Substitutions in an antibody Fv against a biotin carboxyl carrier protein

The target is the biotin carboxyl carrier protein of acetyl-CoA carboxylase from Lentilactobacillus.

Target sequence: MNIETVRELAKILKENQLSELTYQSGNDRLKLKRALTQPAAPSSPAAPEPAVSDEQNTINATTIGTFYSSKSPDDPPFVSIGDHIEIGDTIGIIEAMKVMNEIKADKAGTVTQILATDGQGVEFDEPLIQLA

Starting Fv, with heavy (H:) and light (L:) chains each numbered sequentially: VH: QVQLVQSGAEVKKPGASVKVSCKASGYTFTTYAIHWVRQAPGQGLEWMGWINPKDDRTNYAQKFQGRVTMTRDTSISTAYMELSRLRSDDTAVYYCARRRPDDDDRYVMEFAYWGQGTLVTVSS VL: DIQMTQSPSSLSASVGDRVTITCRASQSNVYEANWYQQKPGKAPKLLIYAASNLQSGVPSRFSGSGSGTDFTLTISSLQPEDFATYYCQQGNPFVTTFGQGTKVEIK

Structure prediction before any mutation:
Amino acid sequence: MNIETVRELAKILKENQLSELTYQSGNDRLKLKRALTQPAAPSSPAAPEPAVSDEQNTINATTIGTFYSSKSPDDPPFVSIGDHIEIGDTIGIIEAMKVMNEIKADKAGTVTQILATDGQGVEFDEPLIQLA
Amino acid sequence: QVQLVQSGAEVKKPGASVKVSCKASGYTFTTYAIHWVRQAPGQGLEWMGWINPKDDRTNYAQKFQGRVTMTRDTSISTAYMELSRLRSDDTAVYYCARRRPDDDDRYVMEFAYWGQGTLVTVSS
Amino acid sequence: DIQMTQSPSSLSASVGDRVTITCRASQSNVYEANWYQQKPGKAPKLLIYAASNLQSGVPSRFSGSGSGTDFTLTISSLQPEDFATYYCQQGNPFVTTFGQGTKVEIK
């Protein structure tokens, strides 16, 4: 990654009034943030965090395939909105070719959004679960 | 004595919608998914999707995505399949189905219990 | 989706004949096929589940075999009540498809 690419991305961030821009190409990943004057969030324990826009706080697909939220059509989902997730917890299944692959959490946190639905085709590294 | 009893035959015009019901009895309705399978006259079986009655989760066959909606009312142990924007090739018998009791270590999607079928005729 | 292709599309047979119907999946998968019998005006009836398991109440003249892409239903000695259409189905726990059917006719 060269310095001119970084400058172009920074320019895009400013010109579009973005607070954050994430760029990824191959093994290179760049996150640019612009300091904005925002009111401080209250320290309330129940306040929802705007950080739900942070792509890094997600559990992502480990392979291309078809996503399922439960072990079978008859079983309940592995996770629901509001659940606390520990590293290693199963959060879903991706069926690829002839194999059902359990997707395990690589981060801990509270589920704020489930981004994939049963039967949805997913790509490698596609966000599935948003955490707070 | 698992029983699946479906609503009666319907005649619809192209562009309309149809909603077929499937009332379950003889087991705890929320324990098993309800599947929908249709069969055009003189044709084979076509799986449409499933609904989990406990939590309303669904999965639809790709062919019907965007036209089918599966719902249920747990208070009367009834599943529904609604197909919209009907066309003449949607003329078929529509079945609801449920799998075998979950009493072995193998999950295979197979249907041991079937409703009697509901004929839906779409005529122009 | 995995497509299931049955062969033959129809056959004529006599009482007492051995009948074999095949079903081929469009790609290899670990999910074993199921088999159904259907008579006119009736719902399908499960015969064989998970390739080779005989459903309760089904006569032992019905048997199934196969794995991967190739599955077979066999009727060892055809009876008058066996004249029907037979369907295979791939057993993926979330998404399924049926074969196009095989009609077994008398004579």

All structures and effects on binding here are computational predictions, not measurements.

Round 1 makes L:N92G in CDR-L3, where the asparagine only grazes the target's Glu95 and Met100. The model expects binding to rise, and this becomes the working design. The glycine makes no lasting contact, but H:Tyr107 gains a hydrogen bond to the target's Asp74. The benefit may be indirect, with glycine letting the loops settle differently.

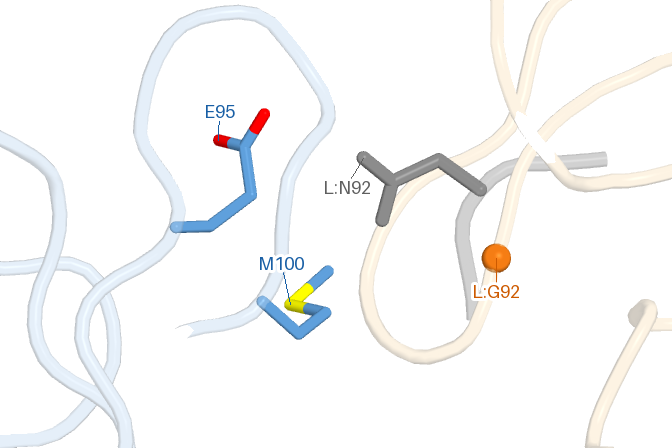
L:N92G beside the target's Glu95 and Met100, with the old side chain gray, the new one orange and target residues blue. Here and below, any dashes link polar atoms that lie close in one sampled model; the text goes by what most predictions agree on, which may be fewer bonds.

Round 2 modifies the binder through L:S28G, at a CDR-L1 serine with no consistent hold on the target. Predicted affinity holds steady, and the working design is unchanged. The glycine brushes the target's Lys98 while L:Asn29 loses its packing there, so the two changes may roughly cancel.

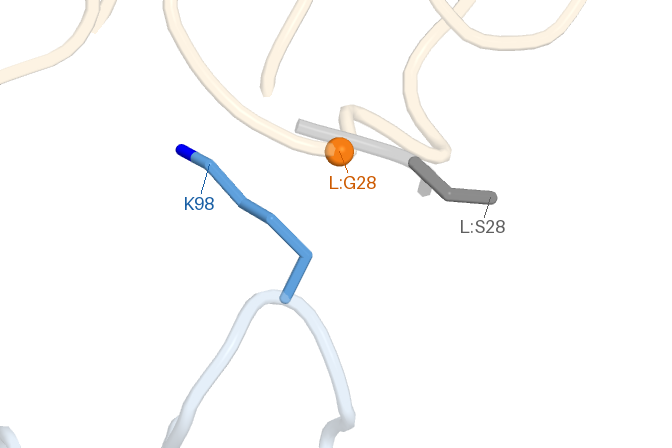
L:S28G with the target's Lys98.

Round 3 pairs H:R99K/H:E110D in CDR-H3. H:Arg99 forms a salt bridge with the target's Asp74, while H:Glu110 has no regular contact. I read the pair as a predicted gain for binding, and both are carried forward. The lysine only skims Asp74, and the aspartate stays off the target. Each keeps its charge in a shorter side chain, but the contacts do not explain the gain, and neither can be credited alone. The salt bridge appears dispensable in this pairing.

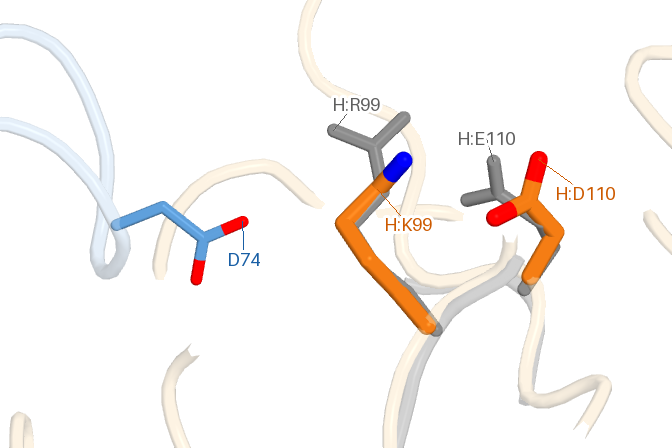
H:R99K/H:E110D with the target's Asp74.

Round 4 tries H:Y32G/H:R57G. H:Tyr32 in CDR-H1 lightly touches the target's Asp74. H:Arg57 in CDR-H2 hydrogen-bonds to the target's Ser70 and Asp75 backbone, rests against Pro77 and forms a salt bridge with Asp118. As far as predicted binding goes, the pair is highly detrimental, and it is dropped. The model can no longer place the Fv reliably. Losing the arginine's network is the likelier cause, though this round cannot separate the substitutions.

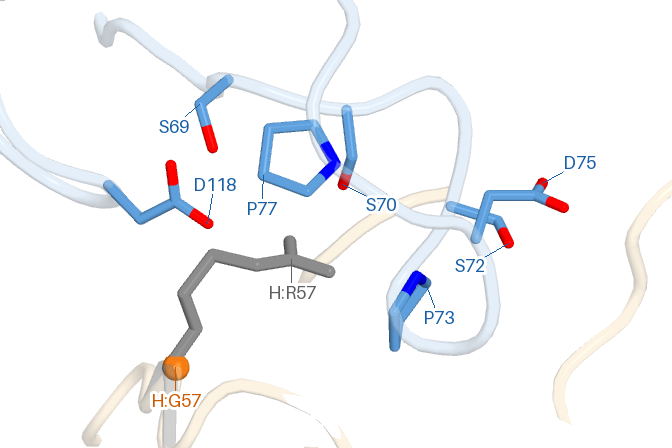
H:R57G laid onto the earlier design's pose, near the target's Ser70, Asp75, Pro77 and Asp118.

Round 5 makes H:N52K in CDR-H2, where the asparagine hydrogen-bonds to the backbone of the target's Pro73. The model expects binding to fall sharply, so the asparagine stays. No trustworthy binding arrangement emerges. A positive charge might seem suited to the target's nearby Asp74 and Asp75, but lysine is probably too long for a spot so close to the backbone.

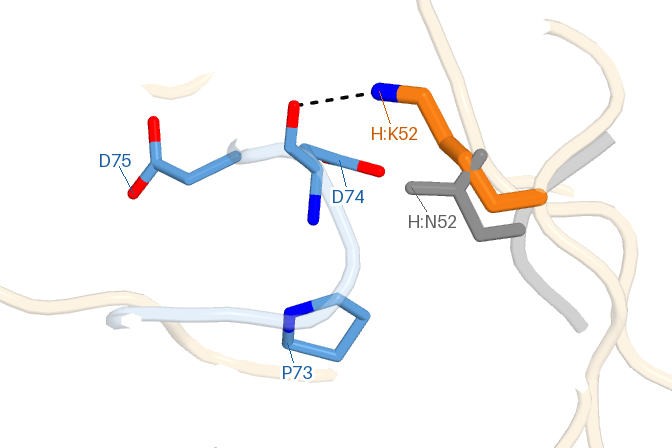
H:N52K with the target's Pro73, Asp74 and Asp75.

Round 6 introduces L:F94H in CDR-L3. The phenylalanine lies against the target's Tyr68, Ser70, Lys71, Ser72, Pro73, Ile93 and Met100. Predicted affinity falls, and the substitution is set aside. Histidine keeps Tyr68, Ser72 and Met100 and hydrogen-bonds to the backbone of Ser70 and Lys71, but gives up Pro73 and Ile93. H:Tyr107 also loses its hydrogen bond to the target's Asp74, and H:Asp102 comes near that like charge. The new polar bonds apparently do not repay the lost nonpolar packing.

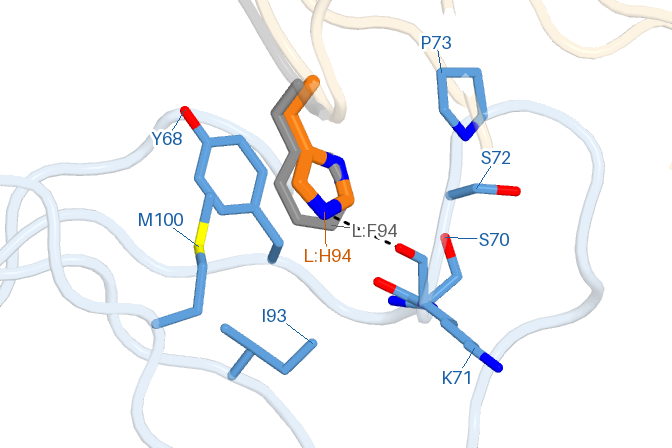
L:F94H among the target's Tyr68, Ser70 to Pro73, Ile93 and Met100.

Round 7 tests H:R57Y, replacing only the arginine that links the target's Ser70, Asp75, Pro77 and Asp118. To my eye this is a large predicted loss for binding, and the arginine is retained. The Fv's position on the target becomes uncertain. Tyrosine offers bulk and a hydroxyl but no positive charge, which suggests that this site depends on arginine's ability to pair with Asp118 while donating hydrogen bonds.

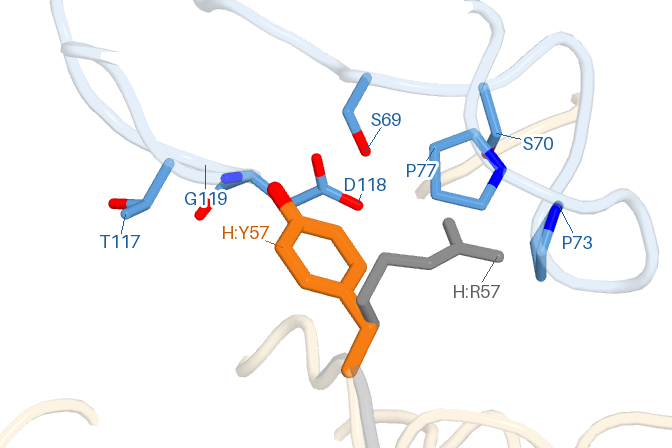
H:R57Y laid onto the earlier design's pose, near the target's Ser70, Pro73, Pro77 and Asp118.

Round 8 makes L:F94L, at the ring that spans the target's Tyr68, Ser70 to Pro73, Ile93 and Met100. For modelled binding it is strongly detrimental, and it is not kept. The Fv shifts, leaving leucine against Tyr68, Ser72, Pro73 and Asp118. L:Pro93 picks up Tyr68, but H:Ala33 loses its packing with Pro73, and H:Arg57 trades its Ser70 bond and Asp118 salt bridge for a bond to the Pro73 backbone. Hydrophobicity alone seems insufficient, and the flat ring probably helps set the whole orientation.

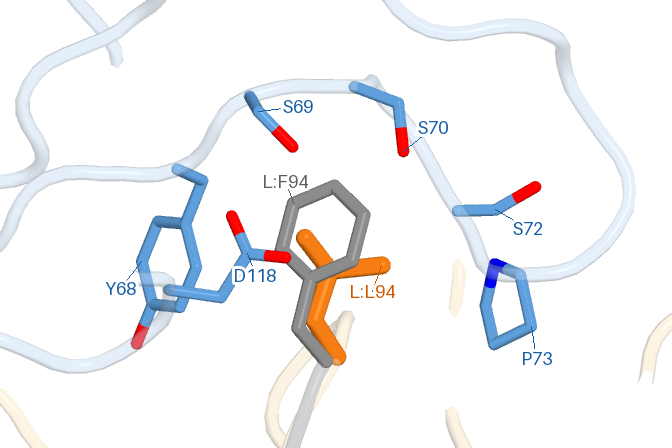
L:F94L with the old binder laid onto the new pose, near the target's Tyr68, Ser72, Pro73 and Asp118.

Round 9 combines H:R57L/H:Y107L. The arginine holds the target's Ser70, Asp75, Pro77 and Asp118, while H:Tyr107 in CDR-H3 covers Ser72, Pro73 and Asp74 and hydrogen-bonds to Asp74. The model expects binding to drop steeply, and both are discarded. It finds no dependable placement for the Fv. Leucine side chains can supply none of those polar bonds, and given round 7, losing the arginine could be enough by itself.

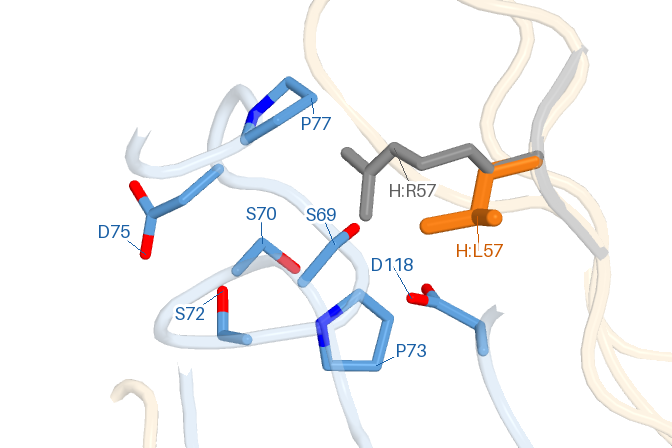
H:R57L laid onto the earlier design's pose, near the target's Ser70, Asp75, Pro77 and Asp118.

Round 10 changes CDR-H2 through H:T58F, where the threonine just reaches the target's Asp118. Computed affinity stays about level, and the working design keeps threonine. Phenylalanine has the same faint contact. The added bulk presumably points away from the main binding surface.

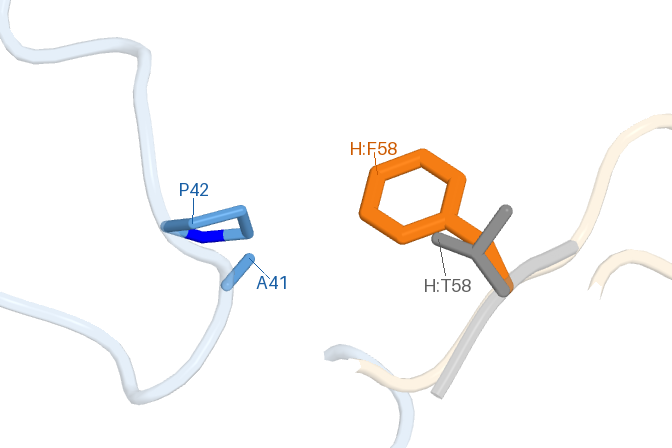
H:T58F with the target's Ala41 and Pro42.

Round 11 makes H:N52S, at the asparagine bonded to the target's Pro73 backbone. I see this as a non-event for predicted binding, and it is not adopted. Serine loses the bond and only brushes Pro73 and Asp75, but H:Pro53 and H:Lys54 now rest against the target's Asp74, and H:Lys54 also against Pro76. A small side chain seems to let the loop close in and compensate, which fits the idea that lysine was too large here.

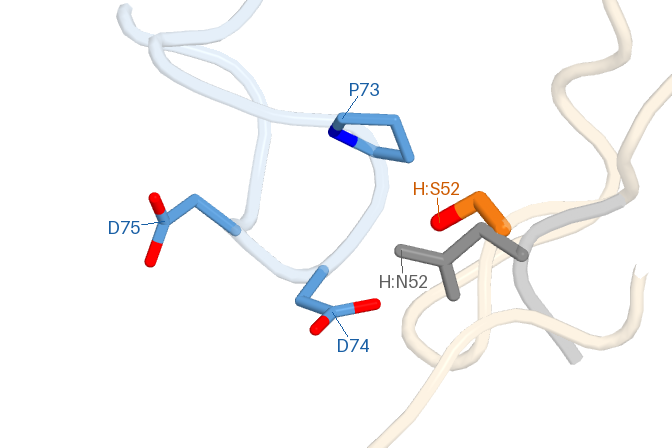
H:N52S with the target's Pro73, Asp74 and Asp75.

Round 12 tries H:Y107W. The tyrosine lies over the target's Ser72, Pro73 and Asp74 and hydrogen-bonds to Asp74. In terms of expected binding this is detrimental, so tyrosine stays. Tryptophan keeps those contacts and adds a hydrogen bond to Ser72, so the contacts do not account for the loss. The larger ring may fit the loop less comfortably.

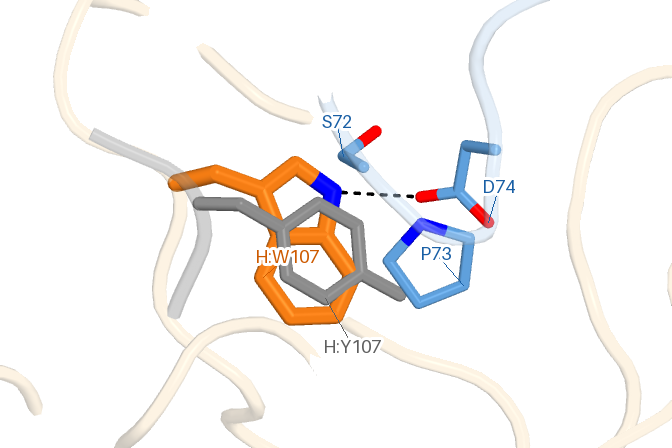
H:Y107W with the old binder laid onto the new pose, beside the target's Ser72, Pro73 and Asp74.

Round 13 makes L:V30G in CDR-L1, where the valine does not consistently meet the target. The model expects binding to rise, and the substitution joins the working design. Glycine makes no lasting contact either, so there is no direct explanation. Removing a branched side chain may ease the shape of this loop, which runs near the target's Lys98.

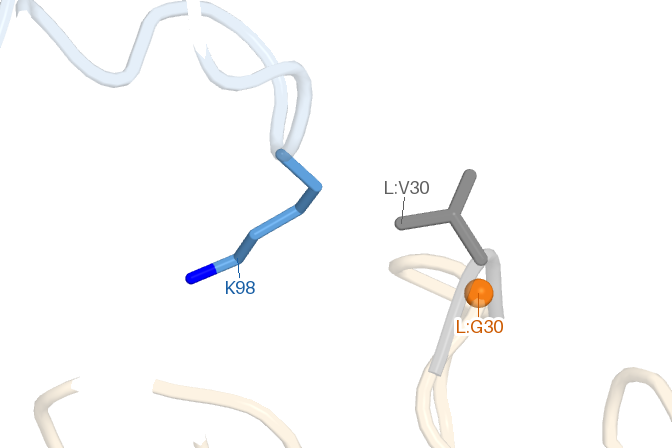
L:V30G with the target's Lys98.

Round 14 alters CDR-H2 through H:D55L. The aspartate makes only glancing contact with the target's Pro76 and Pro77. Predicted affinity falls a long way, and the aspartate is retained. Leucine does settle against Pro76, so the contacts leave the loss unexplained. One possibility is that the aspartate shapes the turn that presents H:Asn52 and H:Arg57.

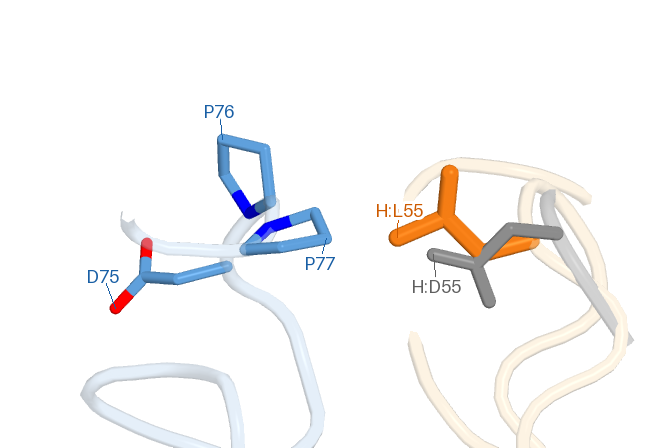
H:D55L with the old binder laid onto the new pose, beside the target's Asp75, Pro76 and Pro77.

Round 15 pairs H:N59R/L:F94Y. H:Asn59 in CDR-H2 skims the target's Tyr68, Asp118 and Gly119, and L:Phe94 fills the patch from Tyr68 and Ser70 to Pro73 across to Ile93 and Met100. I take the pair as a heavy predicted loss for binding, and neither is kept. The arginine lies against Tyr68 and hydrogen-bonds to it. The tyrosine, like histidine earlier, bonds to the Ser70 and Lys71 backbone while losing Pro73 and Ile93. Packing also disappears between H:Tyr107 and the target's Asp74, and between L:Ile2 and its Lys98. Polarity at L:94 may again be costly, but the arginine could share the blame.

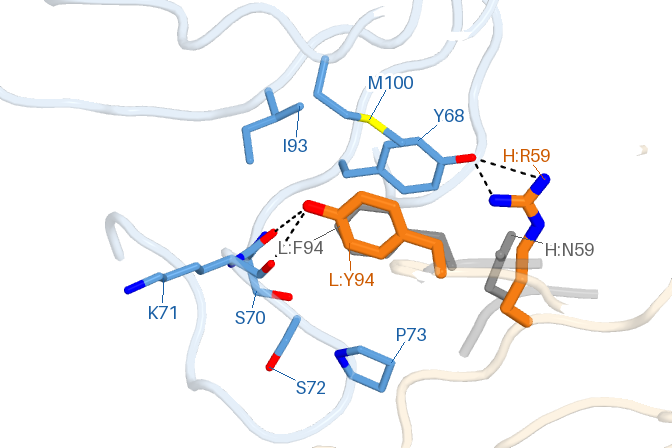
H:N59R/L:F94Y with the target's Tyr68, Ser70 to Pro73, Ile93 and Met100.

Round 16 combines H:Y32Q/H:Y107A. H:Tyr32 grazes the target's Asp74, and H:Tyr107 rests on Ser72, Pro73 and Asp74, by now without its hydrogen bond. Where predicted binding is concerned, the pair is detrimental, and it is dropped. Glutamine keeps the light touch on Asp74, whereas alanine no longer holds the target. The missing H:107 ring is the likelier cause, though it is not isolated here.

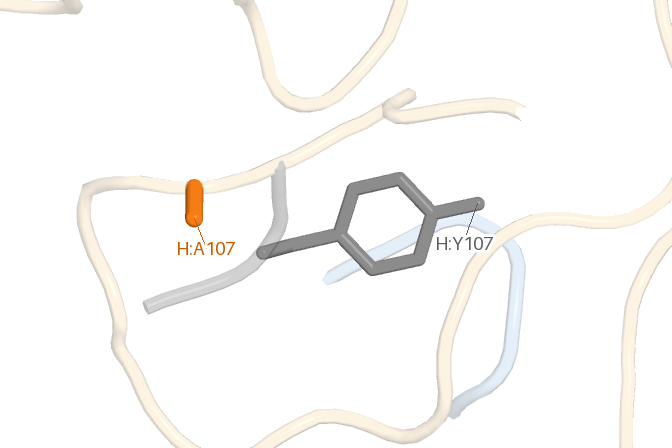
H:Y107A with the old binder laid onto the new pose, and no target residue close enough to draw.

The best design is the working design from round 13, carrying H:R99K/H:E110D/L:V30G/L:N92G. It is predicted to bind far better than the start, with a confidently modelled interface.

Final sequence: VH: QVQLVQSGAEVKKPGASVKVSCKASGYTFTTYAIHWVRQAPGQGLEWMGWINPKDDRTNYAQKFQGRVTMTRDTSISTAYMELSRLRSDDTAVYYCARKRPDDDDRYVMDFAYWGQGTLVTVSS VL: DIQMTQSPSSLSASVGDRVTITCRASQSNGYEANWYQQKPGKAPKLLIYAASNLQSGVPSRFSGSGSGTDFTLTISSLQPEDFATYYCQQGGPFVTTFGQGTKVEIK

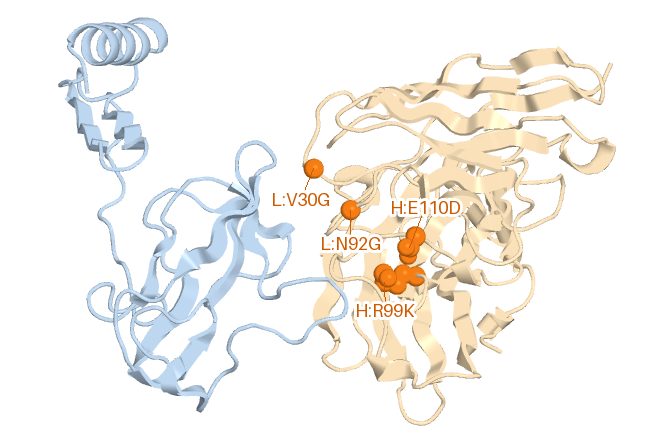
The whole final complex, with the target pale blue, the binder pale orange and side chains that differ from the start as orange spheres.

The predictions favor a binder that encloses the target's Ser70 to Pro77 loop. H:Ala33, H:Trp50 and H:Tyr107 surround Pro73, with hydrogen bonds from the H:Ala33 backbone to Asp74 and from H:Asn52 to the Pro73 backbone. H:57 needs arginine's reach and charge to join Ser70, Asp75 and Asp118. L:94 does best as phenylalanine, a flat nonpolar ring spanning Tyr68, Pro73, Ile93 and Met100. H:107 prefers tyrosine to the larger tryptophan, and H:52 suits a small polar residue. At the edge, L:Pro93 meets the target's Met100, and L:Ile2, L:Gln27 and L:Asn29 meet its Lys98.

The predicted gains come from shrinking side chains around this core: glycine at L:30 and L:92, and lysine at H:99 together with aspartate at H:110. The predictions argue against replacing H:Arg57 or L:Phe94, putting lysine at H:52 or leucine at H:55, and assuming that an added hydrogen bond means a better design.